# Substitutions in a minibinder against a PemK/MazF family toxin

The target, a type II toxin-antitoxin system PemK/MazF family toxin from Hankyongella ginsenosidimutans: MQTPRPSPIFKSLVQILSRDWRFGHVALVRYPHVEQAMPQWRPALVVRSFETPVATLLWVLMITSADHRGWHGDVDIEALEIAGLRLPSIVRTAKIATIEAHAVHCIGTLAEEDRTKVAAAIDFKIS

The starting 64-residue minibinder: MEKMLREYQSGLRDMVRNLKEKGARVELVFAPPSILGPEVYNRLLKFLRELAKKSGIKLEVIEN

Backbone model:
């Protein structure tokens, strides 16, 4: 008995779970810090993905507390709840990470107005 | 694969340039993929180190 073809509902669930990450998705990234004993999960905004035969790579911009605001290019997030965020937060557009998609969990999406501000800040062309 | 790597390299180069032109002090982070082969990993790391050096920006490599 070979692997059965998934039903339309199962195919949709597999698509969601193994999904294409797109600009605007907000992810939790495990960010180990060498100087601290405790690893931390940090939010990050997905900018784009790159598919390889064995892995999906993500460009992300780190998200941090609005209390740490001060880097040139920081963008305030207005619609926190849809982004999966509970506290005033900013997108730190100047802190760009490359990570593997396997290492992250989606917690929300940036609202359109917030996405527009970030896109302008990084001069990113959304296709 | 080569097209995808070129798109990665070109896109990141452009984004760093644009941010720096706007006055940002850019920092790069590379968290090594767990299942990428050594060829792809080394090419990405070499590119990131060269970009960081040429641009005068910090690169943080997170090792396991």
């Amino acid at each position: 008995m070979q692997t059965p073809r998934p039903s339309p509902i199962f195919k949709s669930l597999v698509q969601i779970l193994s999904r294409d990450w797109r600009f605007g998705h907000v992810a939790l990234v495990r960010y180990p810090h060498v100087e601290q004993a405790m690893p931390q999960w940090r939010p990050a905004l997905v900018v784009r993905s790159f598919e390889t035969p064995v892995a999906t790579l993500l460009w992300v911009l780190m998200i941090t507390s609005a209390d740490h605001r001060g880097w040139h290019g920081d963008v305030d997030i207005e619609a926190l709840e849809i982004a999966g965020l509970r506290l005033p937060s900013i997108v730190r557009t100047a802190k760009i990470a490359t990570i593997e998609a396997h290492a992250v969990h989606c917690i929300g999406t940036l609202a359109e107005e917030d996405r527009t501000k970030v896109a302008a800040a990084i001069d990113f062309k959304i296709s | 694969m080569e097209k995808m790597l070129r798109e990665y390299q070109s896109g990141l180069r452009d984004m760093v340039r644009n941010l720096k032109e706007k006055g940002a002090r850019v920092e790069l982070v590379f968290a090594p993929p767990s299942i990428l082969g050594p060829e792809v990993y080394n090419r990405l790391l070499k590119f990131l180190r060269e970009l960081a050096k040429k641009s005068g920006i910090k690169l943080e490599v997170i090792e396991n």

The site centered on the target strand running from K95 to E100. The binder's first strand paired with it, using the backbone of E27, V29 and A31 to hydrogen bond to target A94, I96 and T98. Alongside, the binder's first helix covered a largely hydrophobic surface formed by target F50, W59, I96 and I122, and the loop after the strand reached target A55, L57 and E100.

All structures and effects described here are unverified predictions from a structural model, not measurements. Each design was built on the parent sequence, the best found up to that point, and its substitutions were carried forward only if it improved on that parent.

## 1. R25K

In silico, the R25K variant's affinity was on par with that of the parent sequence. Arginine and lysine at this binder loop position both only grazed target W71 and A94, so the exchange kept the charge and had little to disturb.

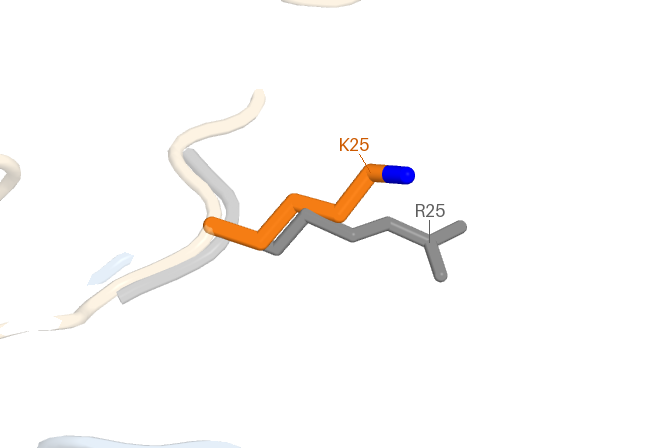
R25K, with no target residue near enough to draw; close-ups show old side chains in gray, new ones in orange and target residues in blue. These views use one predicted model apiece and draw its polar contacts as dashes; some don't hold up in repeat predictions, and the text doesn't count them.

## 2. Y8F, N18K and V29I

When Y8F, N18K and V29I were modeled together, the stability of the complex was essentially unaffected. In the binder's first helix, F8 gave up the hydrogen bond to target T98 and the contact with W59, while K18 formed a salt bridge to target D123. On the strand, I29 reproduced valine's contacts. A loss and a gain may have canceled.

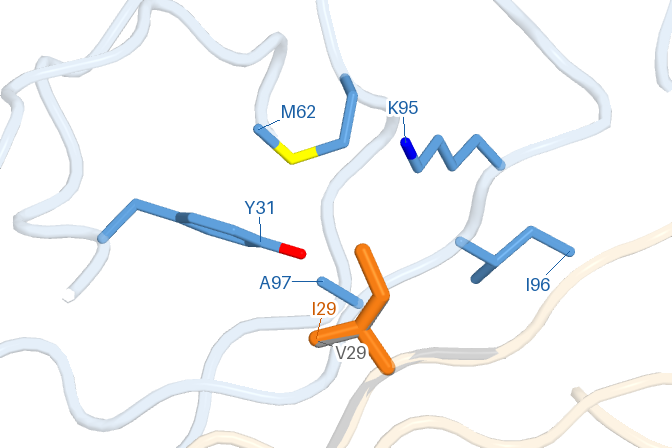
V29I beside target Y31, K95, I96 and A97.

## 3. I35M

The binding prediction for I35M was a gain. Isoleucine in this binder loop had rested against target A55. Methionine instead lay along target E100 and H102, and its backbone hydrogen bonded to E100. The longer, unbranched side chain probably let the loop settle better, outweighing the loss of a salt bridge between binder E7 and target R48. This design became the parent sequence.

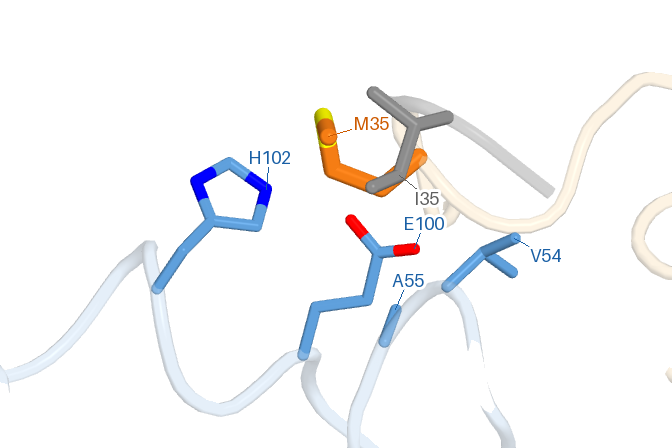
I35M with target V54, A55, E100 and H102.

## 4. L36Y

With the parent sequence as the baseline, L36Y lowered predicted affinity. Leucine in this binder loop had nestled among target T52, A55 and L57, with a backbone hydrogen bond to E100. Tyrosine still touched A55, L57 and E100 but lost T52 and the hydrogen bond, suggesting that the bulkier, hydroxyl-bearing ring shifted the loop.

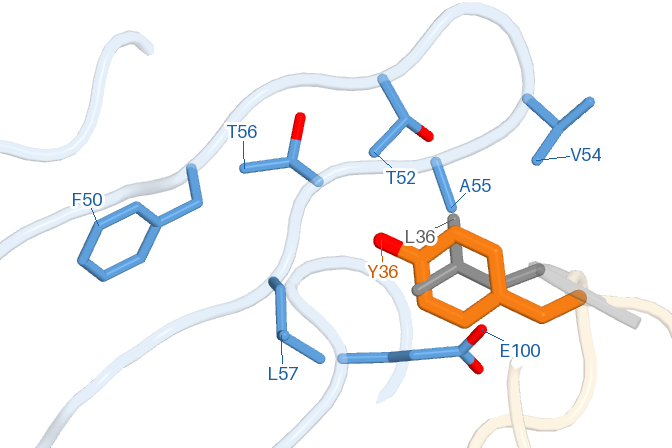
L36Y among target F50, T52, A55, L57 and E100.

## 5. G23Q, V29T and N64L

Together, G23Q, V29T and N64L were predicted to reduce affinity relative to the parent sequence. Binder Q23 added a hydrogen bond to target T93, and the terminal L64 traded target R30 for target V29 and I99. Binder T29 kept the strand pairing but lost contact with target K95, and binder K22 lost hydrogen bonds to target H72 and A121. A polar threonine may suit the strand less well than valine, though no substitution was isolated.

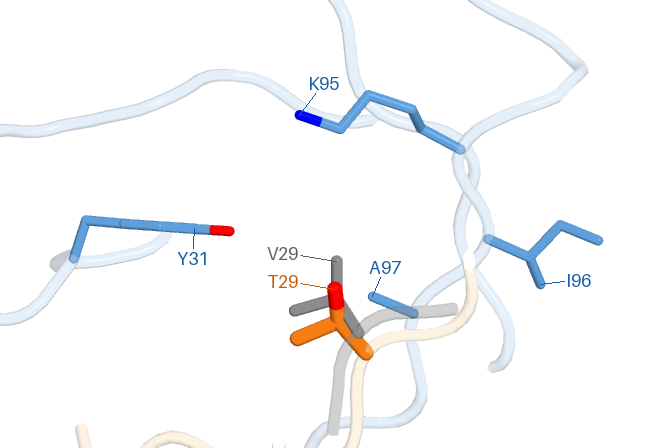
V29T against target Y31, K95, I96 and A97.

## 6. E60W

The E60W variant's computed affinity declined relative to the parent sequence. Glutamate on the binder's second strand had skimmed target Y31 and K95, whereas tryptophan found no lasting partner. Removing a negative charge near that lysine may have mattered, as may the lost contacts of binder Y8 with target L57 and binder L36 with target T52.

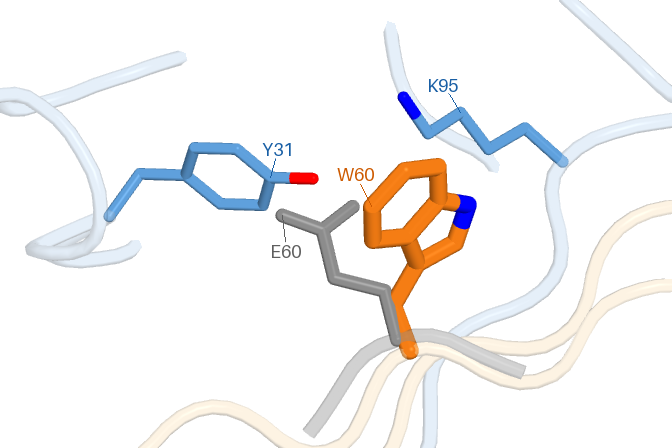
E60W near target Y31 and K95.

## 7. E7P, M15R and L36F

Modeling E7P, M15R and L36F together left the complex about as stable as before. In the binder helix, P7 still touched target F50, and R15 retained target W59 and I122 while losing L61 and I96. In the loop, F36 lost the backbone hydrogen bond to target E100 but, unlike tyrosine, kept T52 and added V54. Tyrosine's hydroxyl may therefore have been part of its difficulty, although the accompanying substitutions clouded the comparison.

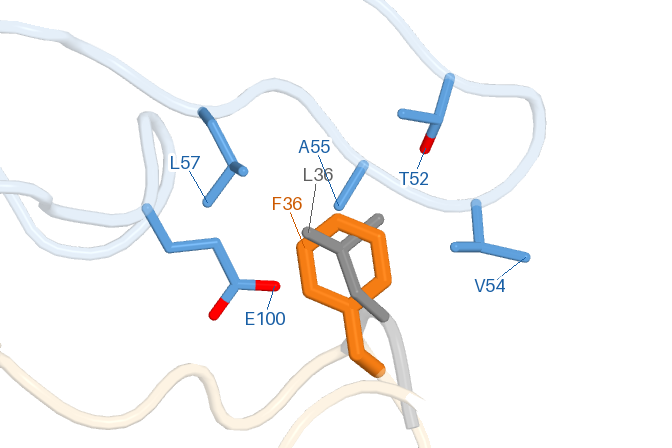
L36F with target T52, V54, A55, L57 and E100.

## 8. M1L

For M1L, the binding prediction was a loss. The binder's N-terminal methionine had leaned on target T52, while the shorter, branched leucine only brushed P53. Binder E7 regained its salt bridge to target R48, but binder K22 lost one to target D123. Methionine's reach may have helped seat this end of the helix.

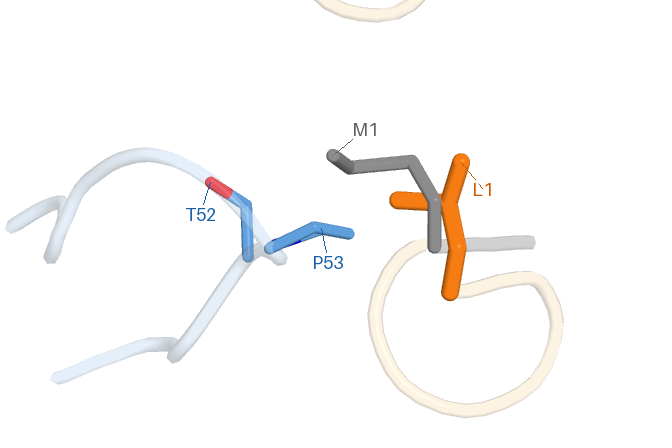
M1L beside target T52 and P53.

## 9. L12Y

Measured against the parent sequence in the model, L12Y sharply lowered predicted affinity. Both side chains contacted target W59 and I96, but farther along the helix, binder M15 lost target I122 and binder K22 lost its bonds to target A121 and D123. The larger ring probably wedged the helix away from a surface that leucine fitted closely.

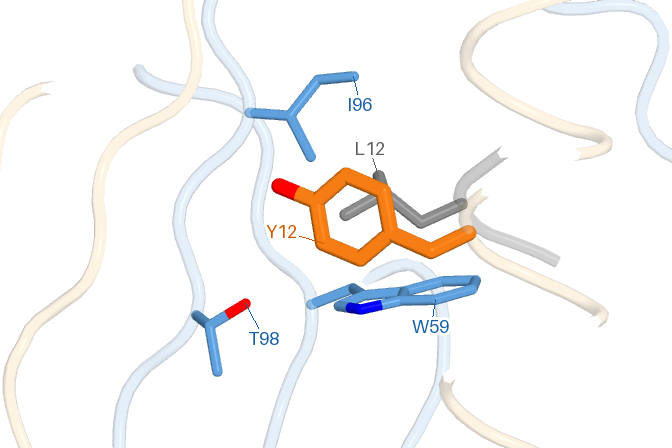
L12Y against target W59, I96 and T98.

## 10. M15F, L19M and P38T

The combination of M15F, L19M and P38T was predicted to enhance affinity over the parent sequence. Binder F15 kept target L61, I96 and I122 while releasing W59, and binder M19 preserved leucine's contacts with target T93 and I122. Position 38, in the binder's second helix, made no persistent target contact either way. A rigid ring may have filled the hydrophobic patch better, but the contacts did not establish which substitution helped. All three entered the parent sequence.

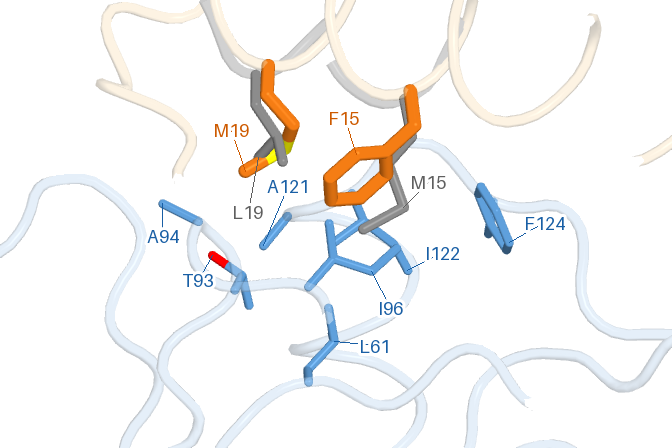
M15F and L19M with target L61, T93, I96, I122 and F124.

## 11. N18T, K22H and E63A

In silico, the variant carrying N18T, K22H and E63A matched the parent sequence in affinity. Binder T18 made firmer contact with target D123, and H22 kept the hydrogen bond to target H72, as one would expect of a bond made through the backbone. Near the binder's C terminus, A63 remained peripheral, grazing target R30 and P32.

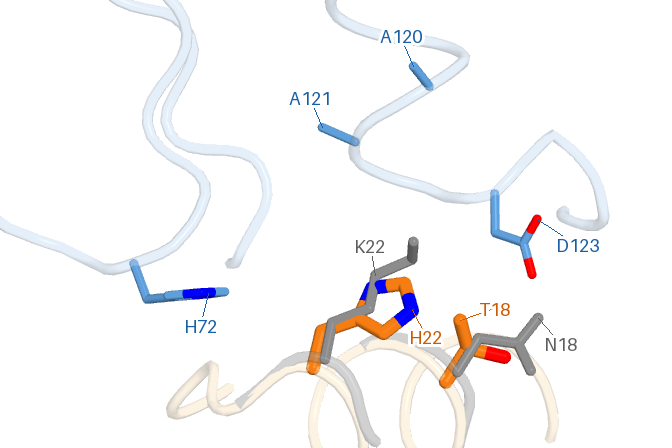
K22H and N18T near target H72, A120, A121 and D123.

## 12. G11Y, L28V and F30Q

When G11Y, L28V and F30Q were modeled, the complex was strongly destabilized. Glycine in the binder helix had hardly met target W59; tyrosine pressed against R48, F50 and W59. On the binder strand, V28 gained contact with target I96, but Q30 largely surrendered phenylalanine's contact with target T98, which binder Y8 also stopped packing against. Crowding at position 11 and the loss of a hydrophobic ring at 30 were both plausible causes.

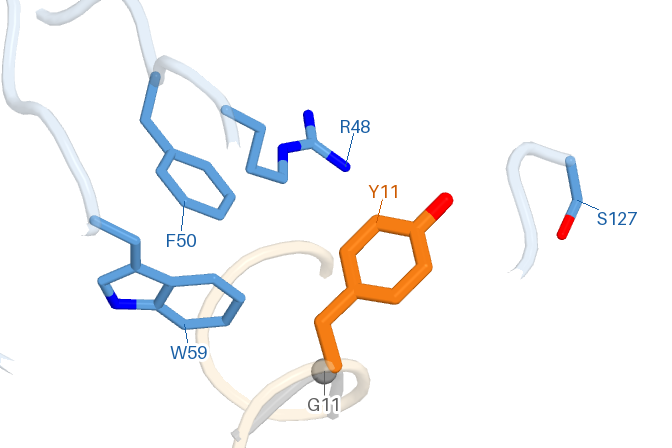
G11Y beside target R48, F50 and W59.

## 13. F15S, K22P and S34G

The prediction for F15S, K22P and S34G was weaker binding. Binder S15 touched only target W59, vacating L61, I96 and I122. Binder P22, a poor residue for a helix, lost the bond to target H72. In the binder loop, G34 kept its backbone bond to target E100 but lacked serine's side-chain bonds to E100 and H102. Any of these losses could have contributed.

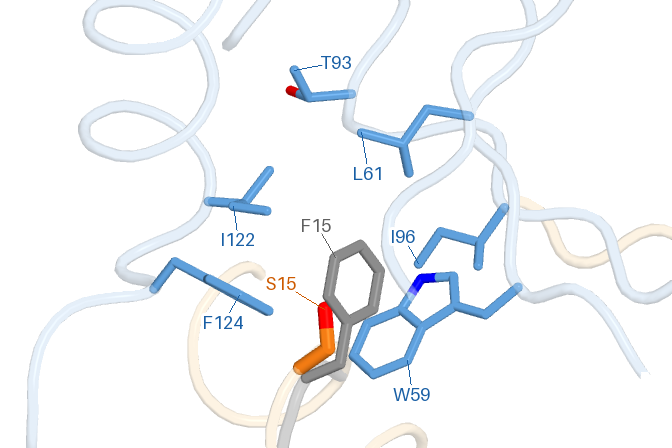
F15S with target W59, L61, I96 and I122.

## 14. E7Y

Taking the parent sequence as the baseline, E7Y left predicted affinity about level. Glutamate here made only glancing contact with target R48 and F50, and tyrosine merely added a brush with W59. This helix position appeared too peripheral for a ring to help.

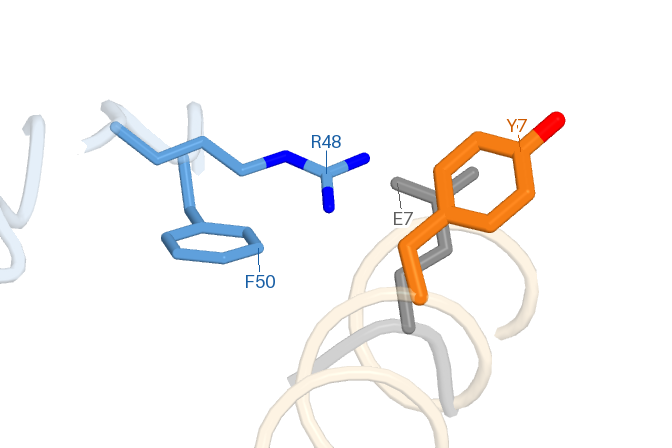
E7Y near target R48 and F50.

## 15. Y8K, F15L and E60D

Y8K, F15L and E60D together were predicted to reduce affinity greatly compared with the parent sequence. Binder K8 kept target F50 and hydrogen bonded to the S49 backbone, but abandoned W59 and T98 and brought a positive charge close to target R48. Binder L15 lost target L61, and D60 fell out of steady contact. Repulsion and lost aromatic packing at position 8 seemed the likeliest explanation, though this was not tested alone.

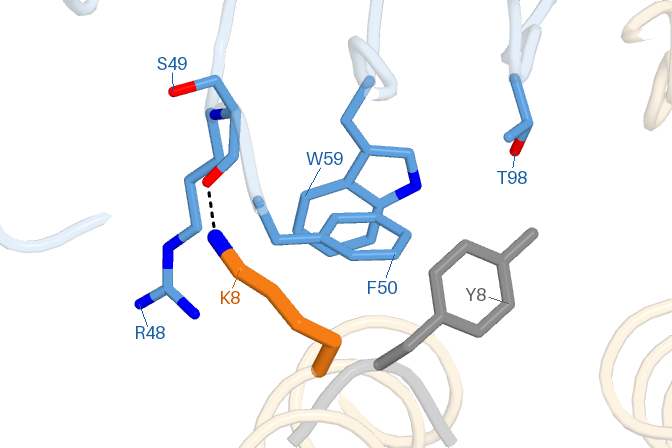
Y8K among target R48, S49, F50, W59 and T98.

## 16. E7D

The E7D variant's computed affinity was comparable to that of the parent sequence. Aspartate kept the charge and the same faint contact with target R48 and F50, again suggesting a permissive position.

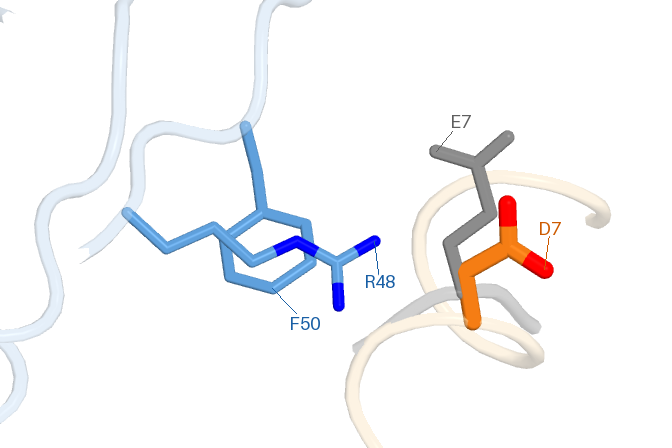
E7D near target R48 and F50.

## 17. E27V, A31V and L44A

With E27V, A31V and L44A modeled, the complex was destabilized. Both valines maintained the binder's strand pairing, and V27 added contact with target K95, although it removed a negative charge beside that lysine. In the second helix, A44 lost a marginal contact with target L57. Binder M35 lost target H102 and binder L36 lost target T52, hinting at a displaced loop, but the contacts identified no single cause.

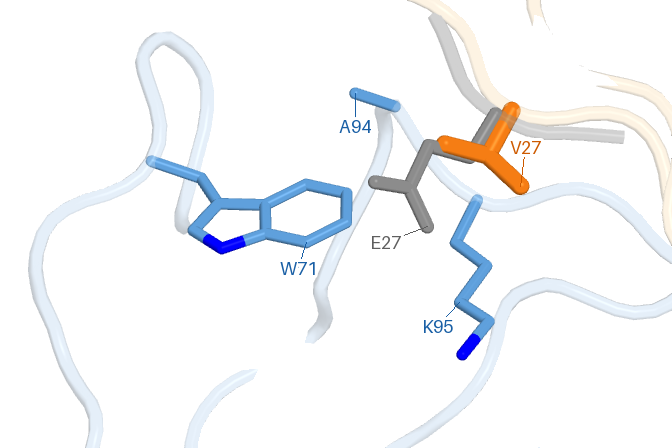
E27V with target W71, A94 and K95.

## What the target asks of a binder

The best sequence overall was design 10: MEKMLREYQSGLRDFVRNMKEKGARVELVFAPPSMLGTEVYNRLLKFLRELAKKSGIKLEVIEN

It carried I35M, M15F, L19M and P38T, had a confidently modeled interface, and was predicted to bind far better than the starting sequence.

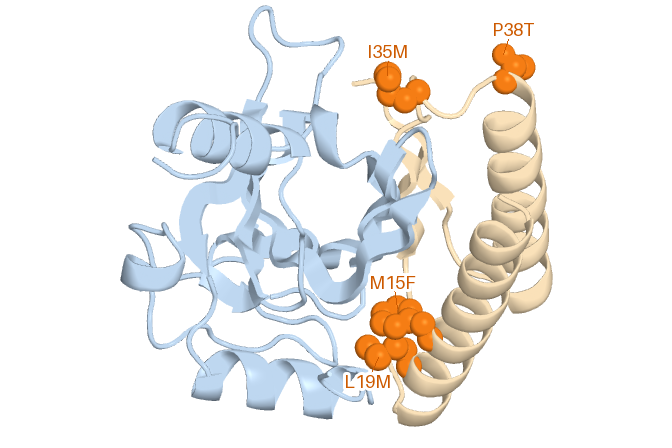
The final complex, with the target in pale blue, the binder in pale orange and side chains that differ from the start as orange spheres.

The predictions favored a binder strand paired with target A94, I96 and T98 through positions 27, 29 and 31, with valine or isoleucine at 29 and phenylalanine retained at 30. Along the helix, they favored an aromatic residue at 8 against target F50 and T98, leucine at 12 against W59 and I96, and phenylalanine at 15 with methionine at 19 over the patch around target I122. Methionine was also preferred at position 1, by target T52.

In the binder loop, the favored arrangement was serine at 34 and methionine at 35 against target E100 and H102, followed by leucine at 36 beside target T52, A55 and L57. Binder positions 7, 18 and 25 tolerated the substitutions tried.

The predictions argued most directly against tyrosine at 12 or 36, tryptophan at 60 and leucine at 1. With less certainty, because these came in combinations, they also discouraged a positive charge at 8 near target R48, bulk at 11, a small polar residue at 15 and proline at 22.